Designing a minibinder against a TfoX N-terminal domain

A phenylalanine, flanked by a methionine and a glycine, sits in a loop between two strands of this target, a TfoX N-terminal domain-containing protein from Actinomycetes. The binder is a helical miniprotein of 63 residues. All structures here are models, and every verdict on binding is a prediction drawn from them, not a measurement.

Target sequence: MPLTPEQSAVIRRVRSALPPGAAVREVSMFGSRAVMLEERMLVAAGKDGSLLVRVDPARGAQLCARPGAAPAVMGTGRPMGTGWITVEPAALAAEEDLAGWLEEALAFHAGSG

Starting binder: HKITEKELKKFLKKNGVMEEDENLSPPVEEEAAELIRDWRKMDEDTKELAIKLLKEYIKQKQQ

The two are predicted to dock like this:
């Protein structure tokens, strides 16, 4: 399926903010587009340009309190757990805000594996 | 290696994504096949997310 302009834009920004030489691959997930780092999901872009971010579960409550962040839920409203945060597009507009969320994802990625 | 349609349907039925007599549209089949090629590399949480998204996507398209 083709990416929306919003997905394409946020994916480009994510890839640009990752370290040079990072082993990055994109995977389509039925309307979402996941960015895999070293074959583990780092973030996923929703059709509206929102970002699903994998974070340290111990930090989940703190991170959910940030503007434009919420616990991730599936389309039926089921929670995904404290290690999954959805960040709305408006909260990603500034490059430093996007970079901050990527730092959280990268920290979880490095600590888990 | 490309996954065959038979292998894809067996996988989808095993994971409760697809009923015995259902067919998927070609775009959905193509994305599911891509996902399954990478299945063994995925951690369990990512696998759960992928299956849930697929089920929701199929349900939305069957309306």
């Amino acid at each position: 399926m083709p990416l929306t302009p919003e997905q394409s834009a946020v994916i480009r920004r994510v890839r640009s903010a990752l370290p040079p030489g990072a082993a990055v691959r994109e995977v389509s997930m039925f309307g979402s587009r996941a960015v895999m780092l070293e074959e583990r999901m780092l973030v996923a872009a929703g059709k509206d340009g929102s970002l699903l971010v994998r974070v340290d579960p111990a930090r989940g409550a703190q991170l959910c309190a940030r503007p434009g962040a919420a616990p991730a839920v599936m389309g039926t409203g089921r929670p995904m757990g404290t290690g999954w945060i959805t960040v709305e597009p408006a909260a990603l507009a500034a490059e430093e805000d996007l970079a901050g969320w990527l730092e959280e994802a990268l920290a979880f990625h490095a600590g888990s594996g | 290696h490309k996954i065959t349609e038979k292998e894809l349907k067996k996988f989808l039925k095993k994971n409760g994504v697809m009923e015995e007599d259902e067919n998927l549209s070609p775009p959905v089949e193509e994305e599911a096949a891509e996902l399954i090629r990478d299945w063994r590399k995925m951690d369990e949480d990512t696998k759960e997310l992928a299956i849930k998204l697929l089920k929701e996507y199929i349900k939305q398209k069957q309306q």

The starting design has no reliably modelled position on the target. Each trial makes its substitutions in the running best and is compared with it.

1. A32I + Y57T changes the binder's second and third helices, where neither Ala32 nor Tyr57 has a contact that can be trusted yet. The pair is predicted to be neutral. The binder still fails to settle on the target, so little can be learned about either position, and the starting design remains the running best.

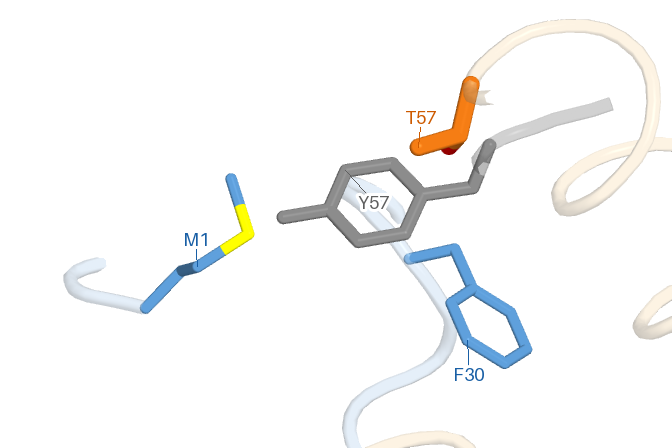
Y57T is shown with target Met1 and Phe30, with the old side chain in gray, the new one in orange and the target's residues in blue. In every panel, a dashed line is a polar contact in that particular model; the description keeps to bonds found in a majority of the models.

2. D38H replaces an aspartate in the second helix, again with no dependable contacts to go on. This substitution is predicted to boost binding and is carried forward. The complex now takes a definite shape, with His38 just grazing target Arg25. So light a touch hardly explains the gain, but a largely uncharged ring may suit this strand surface better than a short carboxylate does.

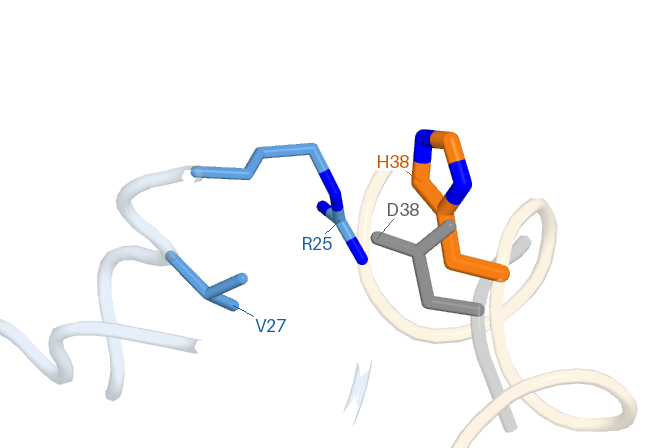
D38H is shown with target Arg25 and Val27.

3. K41R + Y57H alters the binder's Lys41, which brushes target Glu39 from the loop after the second helix, and Tyr57, which rests against target Met1 and Phe30. The combination is expected to enhance affinity, and it becomes the running best. Arg41 lies against target Arg25 and makes a backbone hydrogen bond to it. Their like charges are close, but arginines can tolerate such pairing because their flat ends can stack. His57 keeps only the Phe30 contact, while binder Glu34 gains contacts with target Val27 and Ser28. Arg41 is a plausible source of the gain, though the trial does not isolate it.

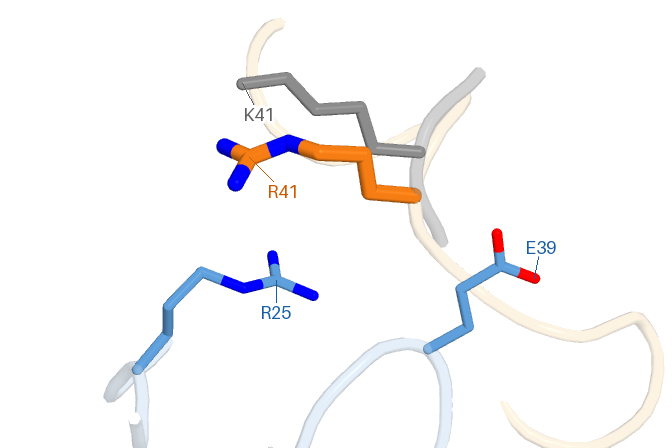
K41R is shown with target Arg25 and Glu39.

4. D43S + H57Y changes the binder's His57, beside target Phe30, and its loop residue Asp43. That aspartate forms a salt bridge with target Arg54, touches target Arg40 and shares a backbone hydrogen bond with target Glu39. The result is predicted to be deleterious and is dropped. Ser43 retains only the Arg40 contact, and Tyr57 still meets Phe30. Binder Arg41 loses its hydrogen bond to Arg25, and binder Met42 leaves target Met29. Removing the negative charge probably loosens the whole loop.

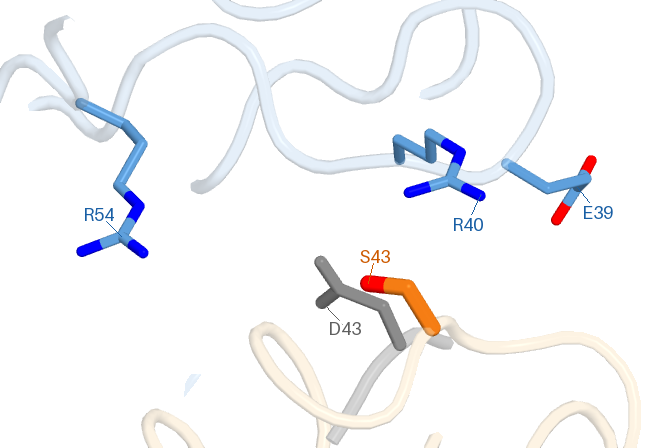
D43S is shown with target Glu39, Arg40 and Arg54.

5. L49V + L53F + H57Y reworks the binder's third helix. Leu49 sits against target Met41, Leu52, Met80 and Trp84, Leu53 against target Met29 and Met74, and His57 against Phe30. Together these are computed to be favorable, and all three are kept. Phe53 reaches target Ser32, Met41, Ala44 and Leu52 as well as Met29 and Met74. Val49 gives up Leu52 but holds its other partners, and Tyr57 regains Met1. The likely reason is a better division of space, with the smaller valine leaving room for a ring to fill the hydrophobic hollow. H57Y appears here too, which points to D43S as the problem in trial 4.

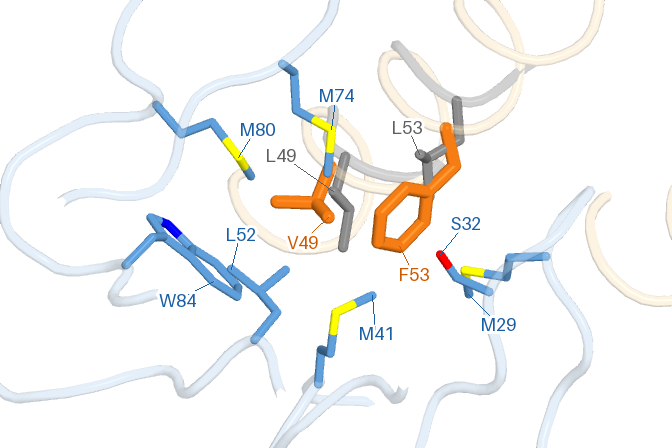
L53F and L49V are shown with target Met29, Ser32, Met41, Leu52, Met74, Met80 and Trp84.

6. L35F + R40L replaces the binder's Leu35, which leans on target Phe30, and its Arg40, a loop residue with no lasting target contact. This is predicted to diminish binding sharply, so neither is kept. The binder no longer has a credible placement. A larger ring may crowd the Phe30 loop, or losing the arginine may disturb the binder's own loop, but there are no contacts left to tell these apart.

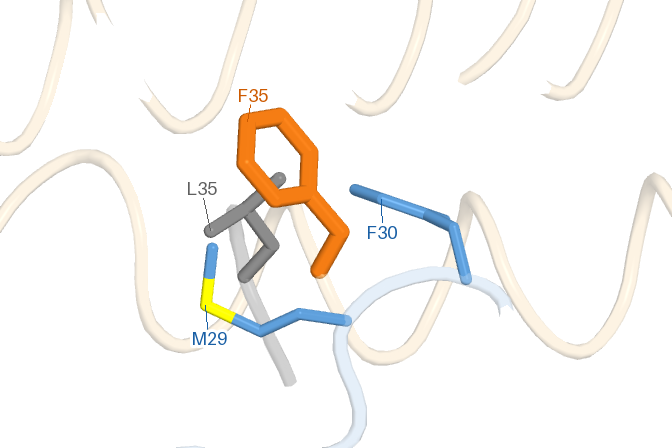
L35F is shown with target Met29 and Phe30.

7. L54A + E56A trims two side chains in the binder's third helix. Leu54 touches target Phe30, and Glu56 hydrogen bonds to the backbone of target Gly75. Predicted binding is essentially unchanged, and the running best stays. Ala54 still reaches Phe30, while Ala56 has no steady partner. Either the leucine's bulk and the glutamate's bond are both dispensable, or a gain at one position offsets a loss at the other.

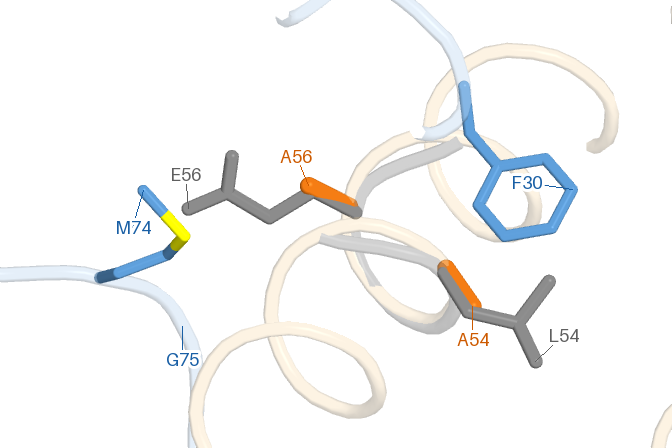
L54A and E56A are shown with target Phe30, Met74 and Gly75.

8. E22D + L54A shortens the same leucine beside target Phe30, along with binder Glu22, a loop residue that has no regular contact with the target. The pair is predicted to be beneficial and is carried forward. Asp22 also stays clear of the target, and Ala54 keeps Phe30. Binder Glu31 now touches target Met1 and hydrogen bonds to target Ser28, which Glu34 also contacts. A smaller residue at 54 may let the helices settle differently around Phe30, although an indirect effect of Asp22 cannot be excluded.

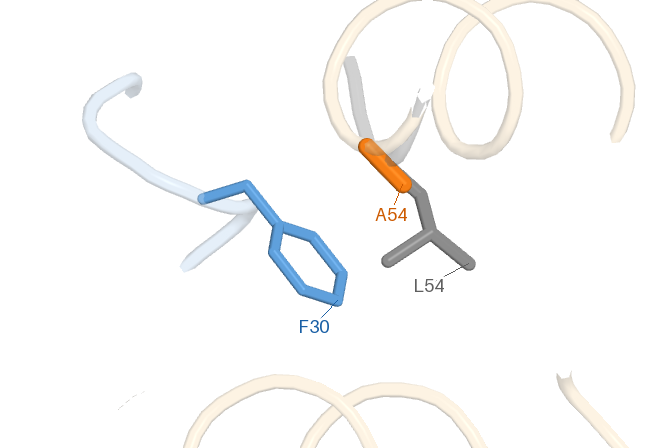
L54A is shown with target Phe30.

9. In L12M + Y57T, the binder's Leu12 only skims target Phe30 from the first helix, while Tyr57 covers both Met1 and Phe30. The substitutions are expected to reduce affinity substantially and are discarded. Met12 makes fuller contact with Phe30, and Thr57 touches it and hydrogen bonds to its backbone. However, position 57 loses Met1, and binder Glu56 loses its bond to Gly75. A new hydrogen bond may be poor compensation for a broad aromatic face, though Met12 could also contribute.

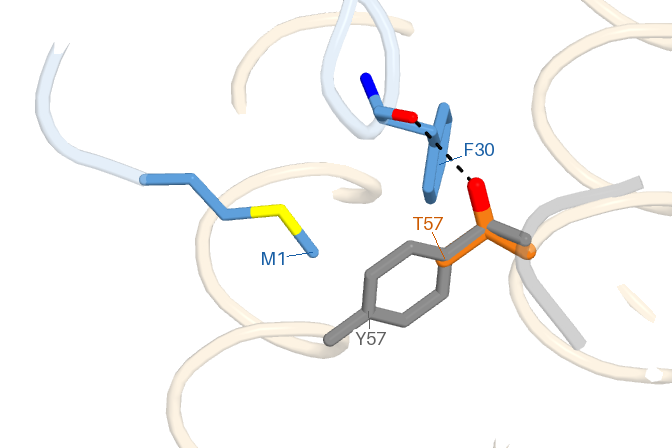
Y57T is shown with target Met1 and Phe30.

10. H38Y + M42E changes the binder's His38, which now hydrogen bonds to target Arg25 and lies on Val27, and its Met42, which rests on target Met29. The outcome is computed to be strongly unfavorable, and the running best stands. No trustworthy complex forms. Glutamate would put a charge against a nonpolar methionine, and tyrosine may be too long for the histidine's place, so either could be responsible.

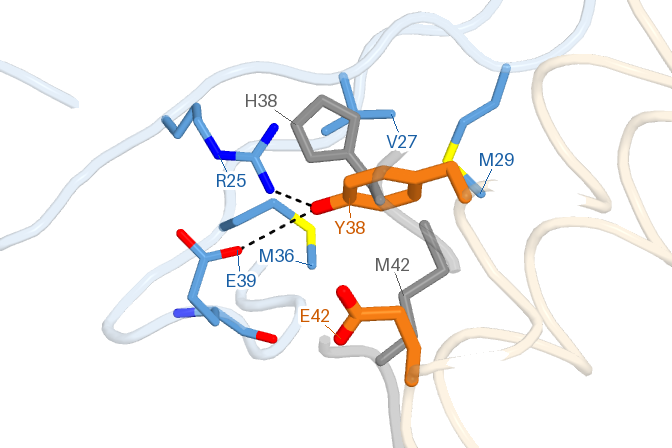
H38Y and M42E are shown with target Arg25, Val27, Met29, Met36 and Glu39.

11. E56Y + Y57M replaces the binder's hydrogen bond partner for target Gly75 and its ring against target Met1 and Phe30. A large drop in binding is predicted, and the pair is set aside. Tyr56 touches Gly75 without bonding to it, and Met57 reaches only Phe30. Farther off, binder Arg41 and Asp43 lose their backbone hydrogen bonds. Since alanine at 56 was tolerated in trial 7, added bulk there or the missing ring at 57 seems a likelier cause than the lost Gly75 bond alone.

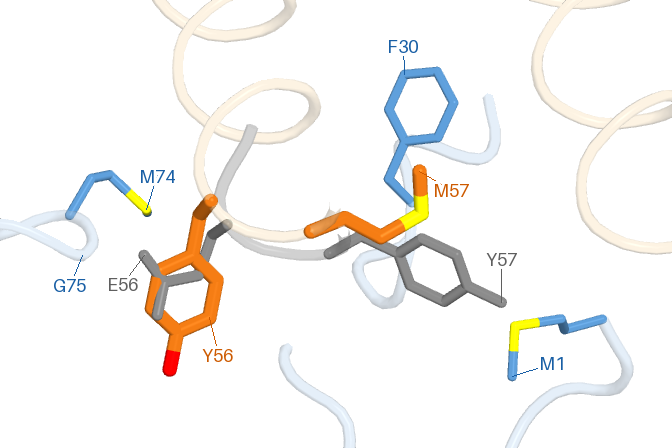
Y57M and E56Y are shown with target Met1, Phe30, Met74 and Gly75.

12. L12F + R41W + T46V alters the binder's Leu12, at the edge of target Phe30, its Arg41, against target Arg25, and its Thr46. This third-helix threonine touches target Met36 and Met41, and hydrogen bonds to target Arg54 and the Met41 backbone. The set is predicted to be highly deleterious and is not kept. Phe12 meets Phe30, but Trp41 finds no steady partner and Val46 only touches Met41. Valine resembles threonine in shape but lacks its hydroxyl, so lost polar contacts at 41 and 46 probably outweigh any added hydrophobic contact.

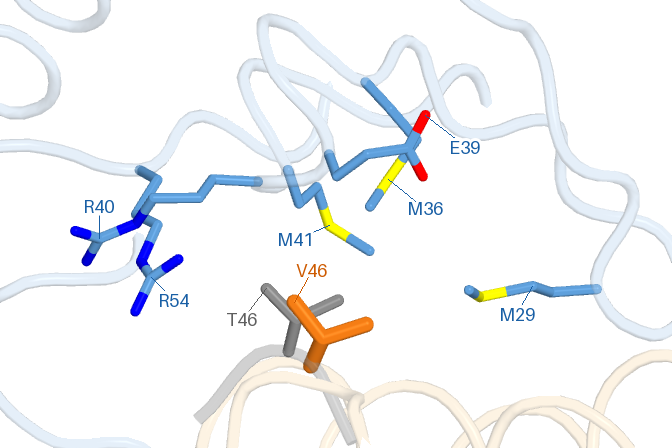
T46V is shown with target Met29, Met36, Glu39, Arg40, Met41 and Arg54.

13. L35V + H38D + M42N changes the binder's Leu35, now only lightly touching target Phe30, His38, on target Arg25 and Val27, and Met42, on target Met29. Affinity is expected to fall steeply, so the running best is retained. The binder shifts on the target. Val35 grazes target Val27, Ser28 and Met29, while Asp38 and Asn42 make no lasting contact. As in trial 10, changing 38 and making 42 polar goes badly, which suggests that one or both help hold the binder in register.

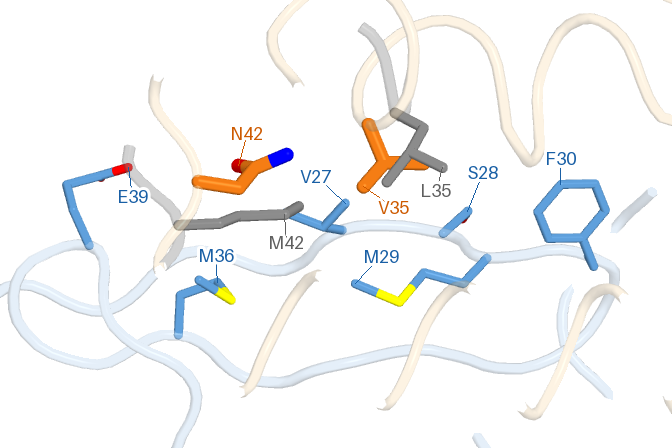
M42N and L35V are shown with target Val27, Ser28, Met29, Phe30, Met36 and Glu39.

14. H38D + F53M replaces the binder's His38, against target Arg25 and Val27, and Phe53, which sits among target Met29, Ser32, Ala44, Leu52 and Met74. This pair is predicted to diminish binding greatly and is left behind. Asp38 forms a salt bridge with Arg25 and keeps Val27, but Met53 holds only Met29 and Ser32. The backbone hydrogen bonds of binder Arg41 and Asp43 disappear too. An underfilled hollow is a reasonable explanation, although trial 2 also favors histidine over aspartate, so both substitutions may cost something.

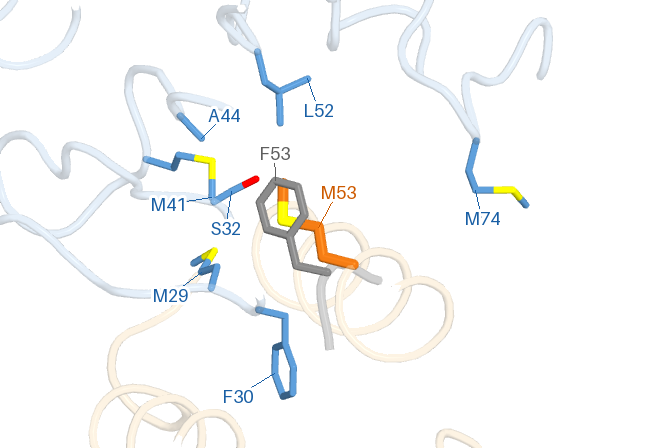
F53M is shown with target Met29, Phe30, Ser32, Met41, Ala44, Leu52 and Met74.

15. R41N shortens the binder arginine that lies along target Arg25 and makes a backbone hydrogen bond to it. On its own, it is computed to be very unfavorable, and Arg41 stays. Asn41 touches target Glu39 instead, binder Asp43 loses its backbone bond to that residue, and Phe53 loses target Met74. Removing a like-charge pairing might have seemed helpful, but arginine's reach and flat end appear to matter more. That also fits the absence of Arg25 contact with lysine and tryptophan here.

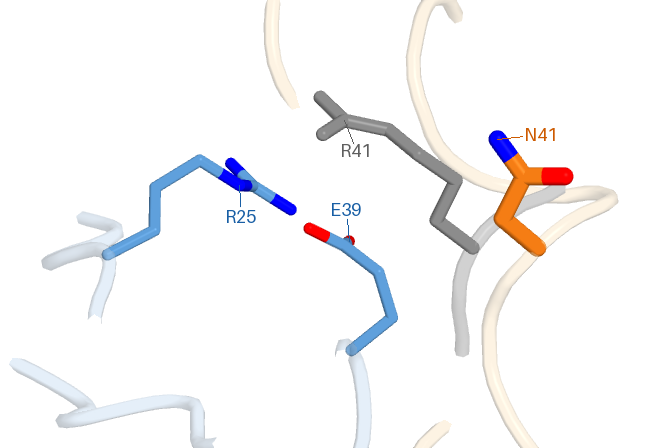
R41N is shown with target Arg25 and Glu39.

16. A54S + E56K changes the binder's Ala54, against target Phe30, and Glu56, bonded to the target Gly75 backbone. The pair is expected to reduce affinity markedly and is not adopted. Ser54 still touches Phe30, Lys56 has no steady contact, and binder Glu31 loses its hydrogen bond to target Ser28. A hydroxyl may sit poorly beside the ring, and a positive charge may be unwelcome near the loop carrying target Arg78. The contacts alone do not account for so large a loss.

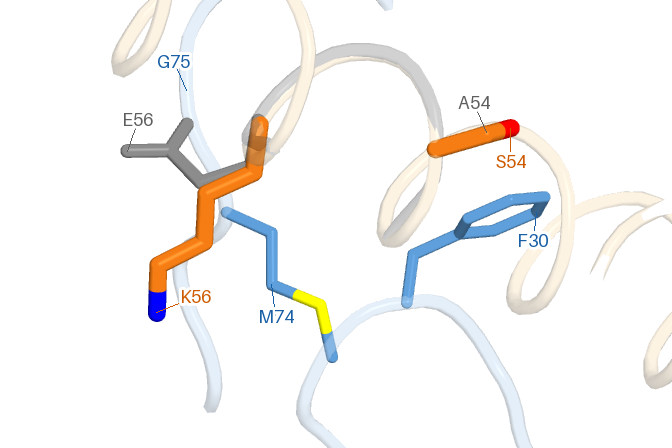
A54S and E56K are shown with target Phe30, Met74 and Gly75.

The best design overall comes from trial 8 and carries E22D + D38H + K41R + L49V + L53F + L54A. It is predicted to bind far better than the start, with a confidently modelled interface.

Final binder: HKITEKELKKFLKKNGVMEEDDNLSPPVEEEAAELIRHWRRMDEDTKEVAIKFAKEYIKQKQQ

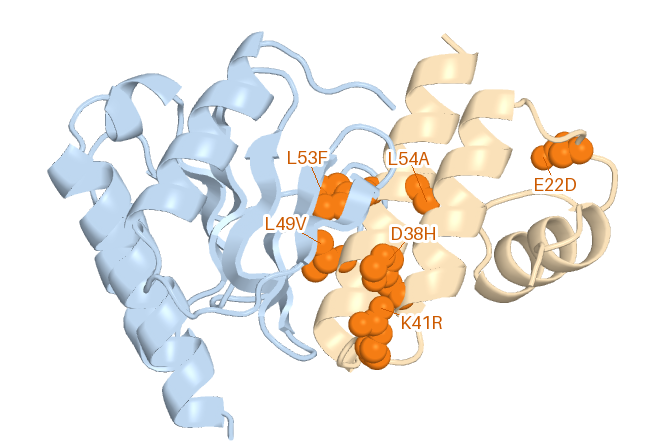
The whole final complex is shown with the target in pale blue, the binder in pale orange and the side chains that differ from the start as orange spheres.

The predictions favor a binder that fills the target's methionine-rich hollow and secures the polar edges around it. In the hollow, they favor phenylalanine at binder position 53 together with valine at 49, and a nonpolar residue such as methionine at 42, over target Met29. Around target Phe30, they favor an aromatic residue at 57, preferably tyrosine, and a small nonpolar one at 54. Binder Glu31 adds hydrogen bonds to that loop, and Glu56 adds a seemingly less critical one to target Gly75.

At target Arg25, the preferred partners are binder His38 and Arg41, despite what charge alone would suggest. The acidic residues belong near target Arg54, where binder Asp43 and Asp45 form salt bridges and the Thr46 hydroxyl adds a hydrogen bond.

The best-supported things to avoid are aspartate at binder position 38 and asparagine at 41. Substitutions tested only in combination also argue against polar residues at 42, losing the charge at 43 or the hydroxyl at 46, giving up the ring at 53 or 57, extra bulk at 35, and tyrosine or lysine at 56.